A nanobody against a Pseudomonas DUF7716 protein

How does a binder grip a surface where acidic side chains lie among aromatic and aliphatic ones? Covering nonpolar groups pays, but stripping water from a carboxylate is costly unless a partner takes its place. That is the problem posed by this site on a DUF7716 domain-containing protein from Pseudomonas. Every structure and outcome here comes from a predictive model, and none from an experiment.

Target: MAEKKWGGEMVVYENLDILISEFKSLDKFGTLFVNRVQWARYPADAQIFLLVGDDELEDLNDQGCPVLAAENDAEYLLDVELFQSVVELQIEKMPDSAVSDFIFSINYYLENDDFYAPH

Starting nanobody: QVQLVEYGGGSVQAGGYLRLSCVASGSTSRINKTGWYRQAPGKERELVASILSNGYASYADSVKGRFTISRDNAKNTVYLQMNSLKPEDTAVYYCAAKEPGSYLYSYWGQGTQVTVSS

The predicted pose of the binder on its target:
Amino acid sequence: MAEKKWGGEMVVYENLDILISEFKSLDKFGTLFVNRVQWARYPADAQIFLLVGDDELEDLNDQGCPVLAAENDAEYLLDVELFQSVVELQIEKMPDSAVSDFIFSINYYLENDDFYAPH
Amino acid sequence: QVQLVEYGGGSVQAGGYLRLSCVASGSTSRINKTGWYRQAPGKERELVASILSNGYASYADSVKGRFTISRDNAKNTVYLQMNSLKPEDTAVYYCAAKEPGSYLYSYWGQGTQVTVSS
Repeated sequence: MAEKKWGGEMVVYENLDILISEFKSLDKFGTLFVNRVQWARYPADAQIFLLVGDDELEDLNDQGCPVLAAENDAEYLLDVELFQSVVELQIEKMPDSAVSDFIFSINYYLENDDFYAPH
Repeated sequence: QVQLVEYGGGSVQAGGYLRLSCVASGSTSRINKTGWYRQAPGKERELVASILSNGYASYADSVKGRFTISRDNAKNTVYLQMNSLKPEDTAVYYCAAKEPGSYLYSYWGQGTQVTVSS
């Protein structure tokens, strides 16, 4: 269930399918965070946390992670704009993409610092 | 290290236009996002527009339809075309760039003043 608050909102997405289904409506200046262990083992089912707002994104713990993300054991995944670009490119090249295809494209970007071009 | 320099600021009448340039030099190959920020006196700095290395662009609601961000990879330059300028657009405009692995912008220009008279 998503919850938004003014001045530093954190929205929780229960899984990647939900996040992808709403990808066009995400706040373009937001940042996505995810538990690294969940993402590595069960990326389709990992909770994804969206943080919006400079105050919250700059309120960092000793490790340089936003306090709100750290309280949920979540680490930086992607800027919303990067995520949206990954998803749009995947849909453009393969309109019938499954969640596994999006996971591949996201991980490709994380590993290569470049977008995956299906085909 | 990356250096960013803004060009194109100035004074215009309301309804006018300006085009800002952000020229990047140095080790620019890892930059994956460049943004234009602005800060008016007494206000917090705000993101106005951003563009990814693949050309994907995003805008703040306050400038959508009036401002256009674009890039020329061959010149390592990002542009902000500002049309239909309003007095509320008066601010120092900063170019900023980041690399993968963090959402934080690591490189900032010194800023260029934009003044819009009514």

Residues are numbered sequentially along each chain, not by an antibody scheme. All edits are in the nanobody, and each round builds on the running best and is compared with it.

1. What does S50D do in CDR2? The variant comes out behind in the prediction. S50 hydrogen-bonds to target E81, and with aspartate there the model finds no reliable binding mode. Replacing a hydrogen-bond donor with a negative charge probably repels the glutamate.

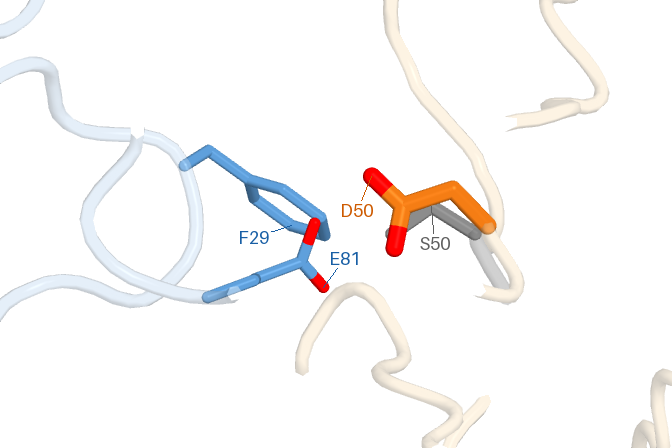
S50D near target F29 and E81, with the old side chain gray, the new one orange and target residues blue, as in all close-ups. In every panel, a dashed line is a polar contact in that particular model; the text follows the consensus of the predictions, so the two can differ.

2. How about N32S in CDR1? Predicted affinity decreases sharply. N32 hydrogen-bonds to target Y109, and the variant cannot be placed with confidence. Serine is also polar, but may be too short to reach the tyrosine.

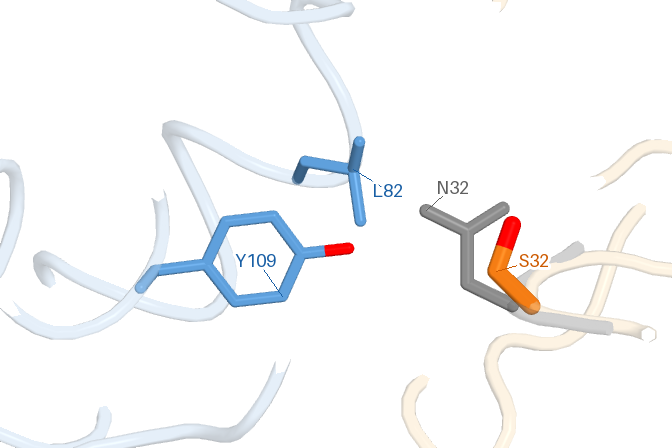
N32S with target L82 and Y109.

3. What if S50D is paired with G101K in CDR3? The pair is inferior by the score. G101 only grazes target Y76, whereas K101 forms a salt bridge with target D113 and a hydrogen bond to the backbone of L110. But D50 sits near the like charge of target E81, and binder Y103 trades its backbone hydrogen bond from target L57 to G64. The repulsion may outweigh what lysine adds.

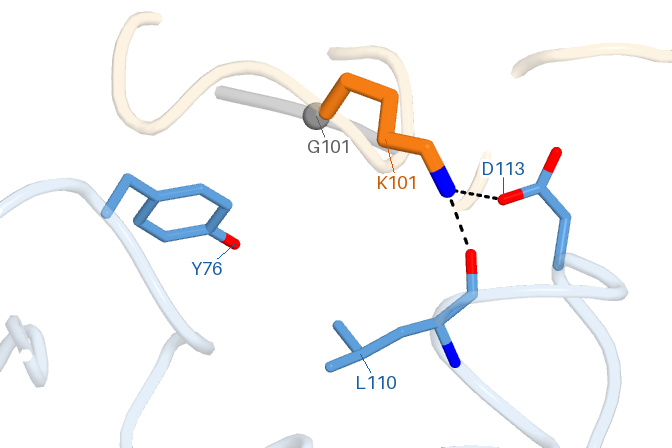
G101K with target Y76, L110 and D113.

4. How do R30K in CDR1 and S102V in CDR3 fare? They come out far behind in the prediction. R30 forms a salt bridge with target D113, while S102 skims target Y76 and D79. The variant has no dependable pose, so we cannot tell whether lysine's shorter reach or valine's branching is responsible.

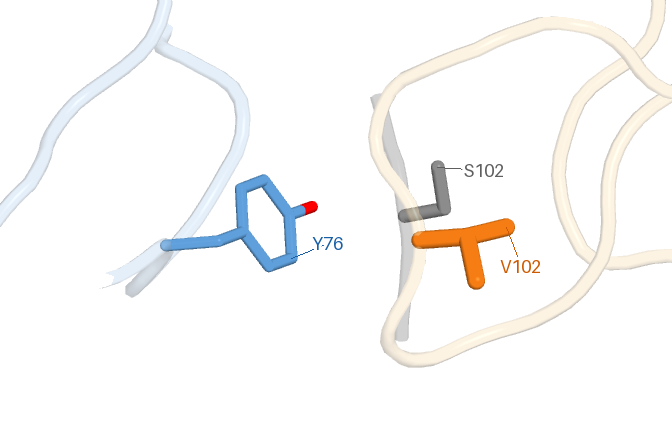
S102V beside target Y76.

5. What follows from R30S together with Y56E in CDR2? Predicted affinity decreases steeply, and the placement is uncertain. Serine cannot keep the salt bridge to target D113. Y56 hydrogen-bonds to target K28 and Q84 and lies against E81, Q84 and S85, so glutamate would swap a broad ring for an acid beside an acid. Either edit could be costly.

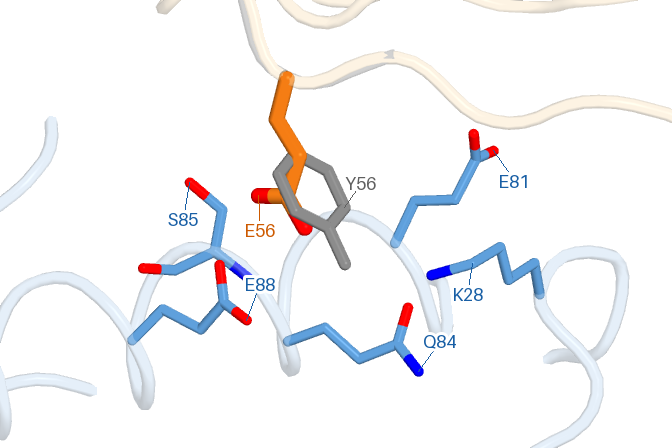
Y56E laid onto the earlier pose, with target K28, E81, Q84, S85 and E88.

6. And K33R in CDR1 with Y103E in CDR3? The result is far inferior by the score, with no trustworthy complex. K33 bridges to target D79 and E81, while Y103 nestles among target T31, F33, L57, P66 and Y76. Charge in that largely nonpolar patch is the likelier problem, though arginine may also fit poorly.

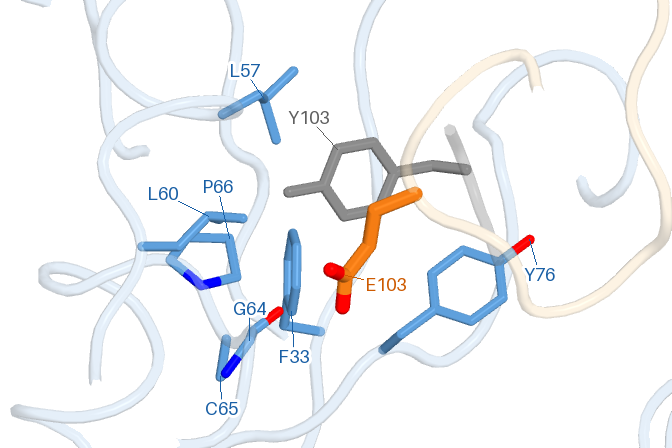
Y103E laid onto the earlier pose, with target F33, L57, L60, G64, C65, P66 and Y76.

7. What does Y59D do in CDR2? It comes out ahead in the prediction and becomes the running best. Old and new side chains alike only brush target F29, although the neighbouring framework residue A60 now rests against that ring. A local adjustment may help, but the contacts offer little explanation.

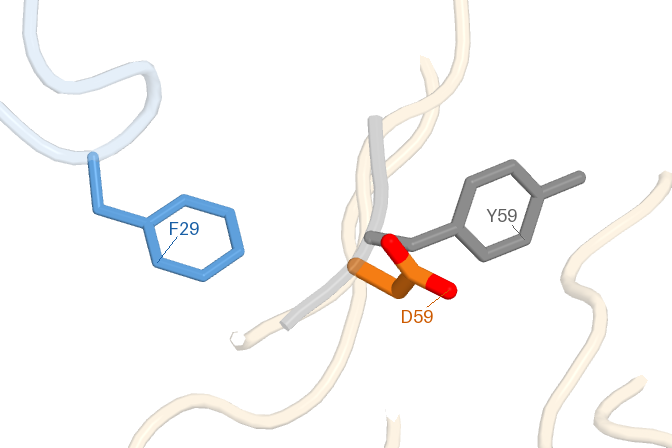
Y59D beside target F29.

8. With D59 in place, how does S50D fare? Predicted affinity decreases greatly. The serine that hydrogen-bonds to target E81 is gone and, as in round 1, no convincing pose emerges. Repulsion between carboxylates is again a plausible cause.

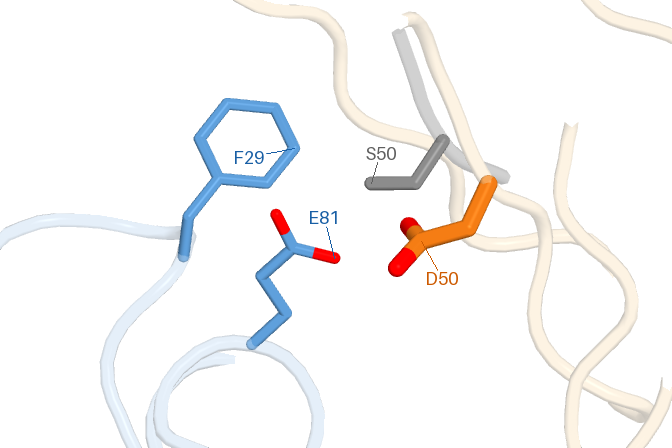
S50D with target F29 and E81.

9. What about S50D combined with Y103F? The pair is superior by the score, and both edits are carried forward. D50 touches target F29 but remains close to E81. Y103 in the running best contacts target T31, F33, P66 and Y76; F103 gives up T31 and adds L57 and L60, while binder L104 also settles against L57. Round 8 differs only in having Y103, so phenylalanine makes the difference, perhaps by seating more easily among leucines without a hydroxyl.

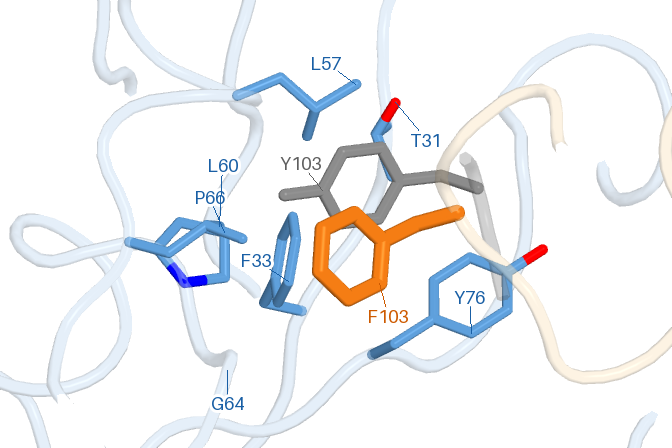
Y103F with target T31, F33, L57, L60, G64, P66 and Y76.

10. What comes of S102V and F103L, side by side in CDR3? They fall far behind in the prediction, without a credible pose. Leucine is nonpolar but may not fill the ring's place between target F33, L57, L60, P66 and Y76. Yet S102V, at a position that hardly meets the target, also appears in round 4's loss and could be at fault.

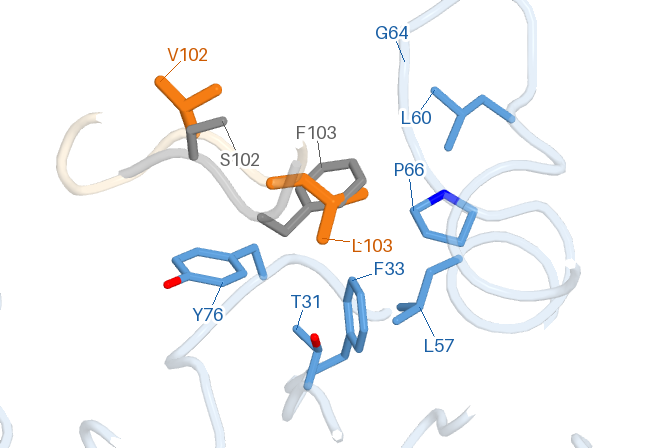
F103L and S102V with target T31, F33, L57, L60, G64, P66 and Y76.

11. How does CDR2 respond to Y56R and D59Y? Predicted affinity decreases by a wide margin, and the binding mode is unresolved. Y56 lies on target E81 and hydrogen-bonds to Q84. Arginine complements the acid's charge but may not reproduce the ring's fit, and D59Y undoes round 7, so the causes are entangled.

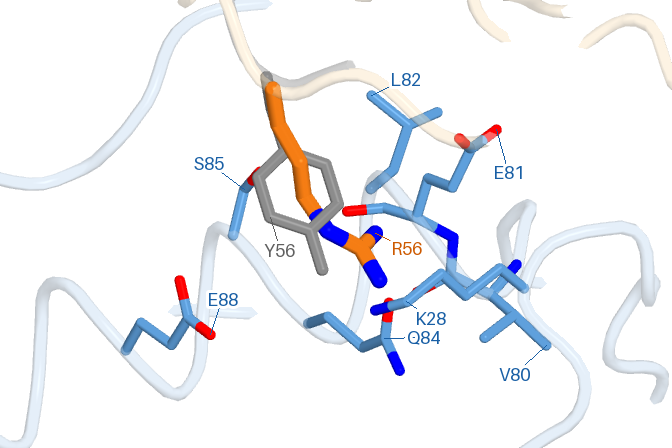
Y56R laid onto the earlier pose, with target K28, V80, E81, L82, Q84, S85 and E88.

12. What do G101P and L104I do to CDR3? The variant is markedly inferior by the score. P101, like glycine, scarcely meets target Y76, while I104 loses leucine's contact with target L57 and only grazes L60. That lost packing could matter, as could proline's restriction of the loop backbone.

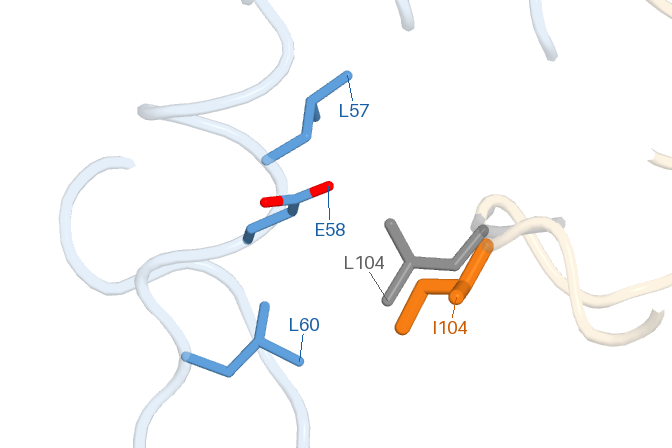
L104I with target L57, E58 and L60.

13. And L52V in CDR2 with K98L in CDR3? They come out far behind in the prediction, with no reliable placement. L52 lies against target E81 and L82, which valine may not reach. K98 forms a salt bridge with target D79, which leucine cannot make. The two costs cannot be separated.

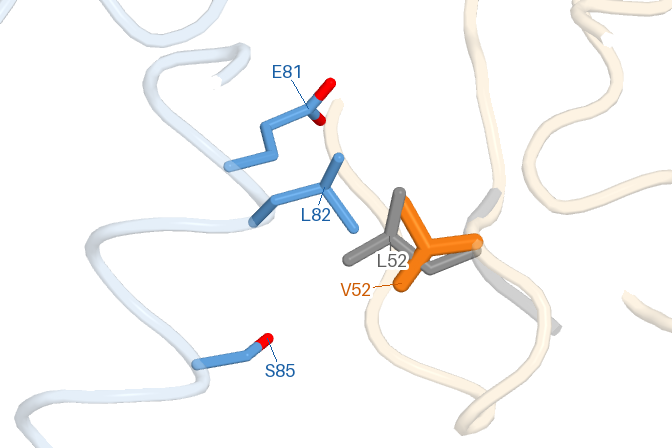
L52V laid onto the earlier pose, with target E81, L82 and S85.

14. What happens with S58I in CDR2? Predicted affinity decreases substantially. Isoleucine keeps serine's contacts with target K28 and F29, but presses against E81 where serine offers a hydrogen bond. Binder Y56 also loses its hydrogen bond to target Q84, and binder D50 its contact with F29. The added bulk seems to cover a carboxylate without satisfying it.

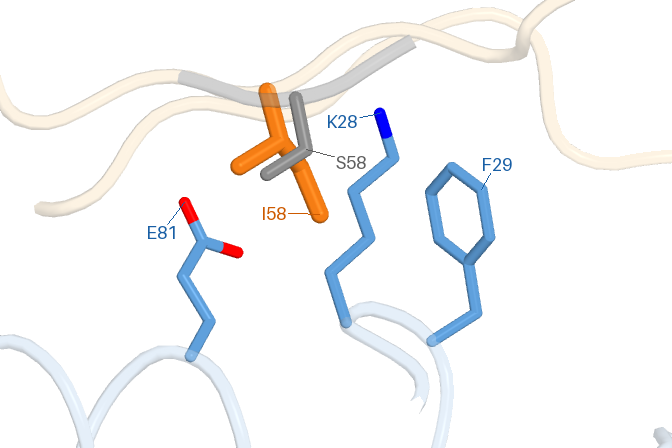
S58I with target K28, F29 and E81.

15. How does N54S in CDR2 combine with L104I? The pair is far inferior by the score, and its pose is in doubt. N54 hydrogen-bonds to target S85 and touches F115, both perhaps beyond serine's reach. L104I, shared with round 12, may again weaken packing on target L57, but neither edit is tested alone.

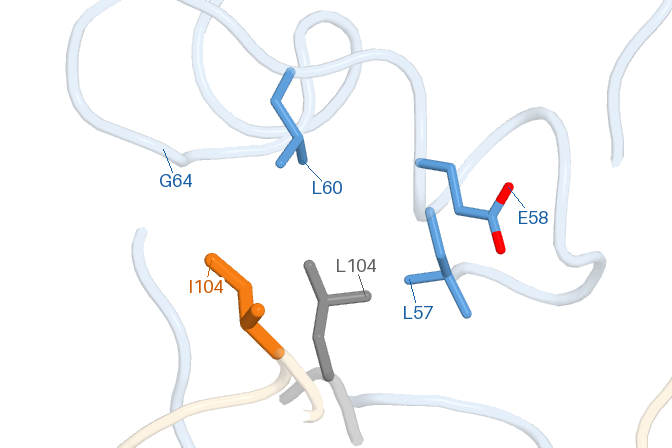
L104I with target L57, E58, L60 and G64.

16. What about D50S with G101K? Predicted affinity increases, and both edits join the running best. S50 replaces a like charge near target E81 with a hydrogen bond. K101 turns glycine's glancing contact with target Y76 into a salt bridge with D113 and a hydrogen bond to the L110 backbone. Binder Y56 and A60 also regain target S85 and F29, respectively. Both edits make chemical sense, though their shares are unknown.

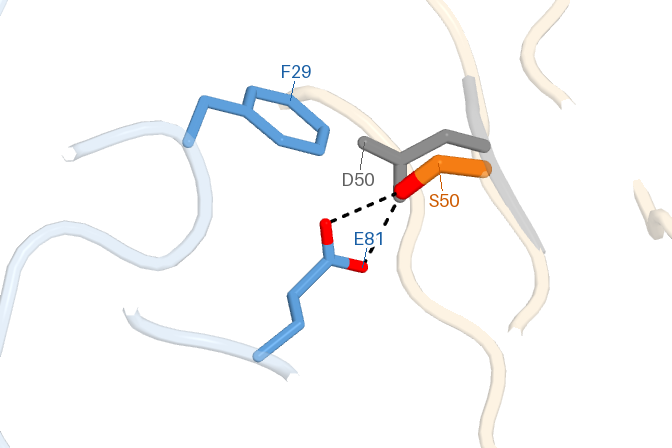
D50S with target F29 and E81.

17. What is the effect of P100L and K101G in CDR3? They come out far behind in the prediction. L100 touches target D113 as proline does, but G101 forfeits lysine's bonds to D113 and L110. That loss is a likely cause, and removing proline may also loosen the loop.

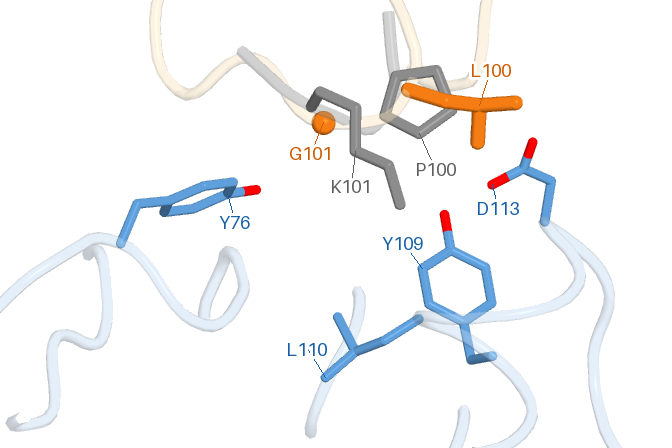
P100L and K101G with target Y76, Y109, L110 and D113.

The best design is therefore that of round 16, carrying Y59D, G101K and Y103F. It comes out far ahead of the start in the prediction, with a confidently modelled interface.

Final nanobody: QVQLVEYGGGSVQAGGYLRLSCVASGSTSRINKTGWYRQAPGKERELVASILSNGYASDADSVKGRFTISRDNAKNTVYLQMNSLKPEDTAVYYCAAKEPKSFLYSYWGQGTQVTVSS

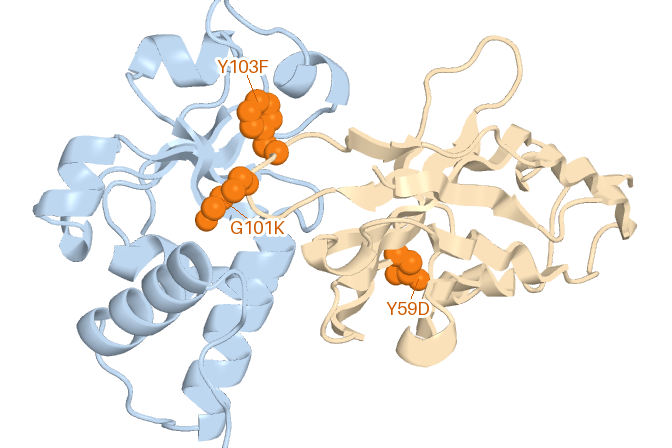
The final complex, with the target pale blue, the binder pale orange and side chains that differ from the start as orange spheres.

So what does this target want? The predictions favor partners for its acids: small hydroxyls at binder S50 and S58 for target E81, lysines at binder 33 and 98 around target D79 and E81, and lysine at binder 101 for target D113. They favor phenylalanine at binder 103 in the patch of target F33, L57, L60, P66 and Y76, with binder L104 alongside. They also favor binder N32 reaching target Y109, and aspartate over tyrosine at binder 59, whose backbone hydrogen-bonds to target K28 in the final model. Binder L52, N54 and Y56 cover the target helix around E81 to S85 and look worth keeping, though each is changed only in a pair.

The clearest things to avoid, by these predictions, are an acid at binder 50, nonpolar bulk at 58 and shortening N32. Paired edits also warn, less firmly, against charge at 56 or 103 and against branching close to the backbone at 102 or 104.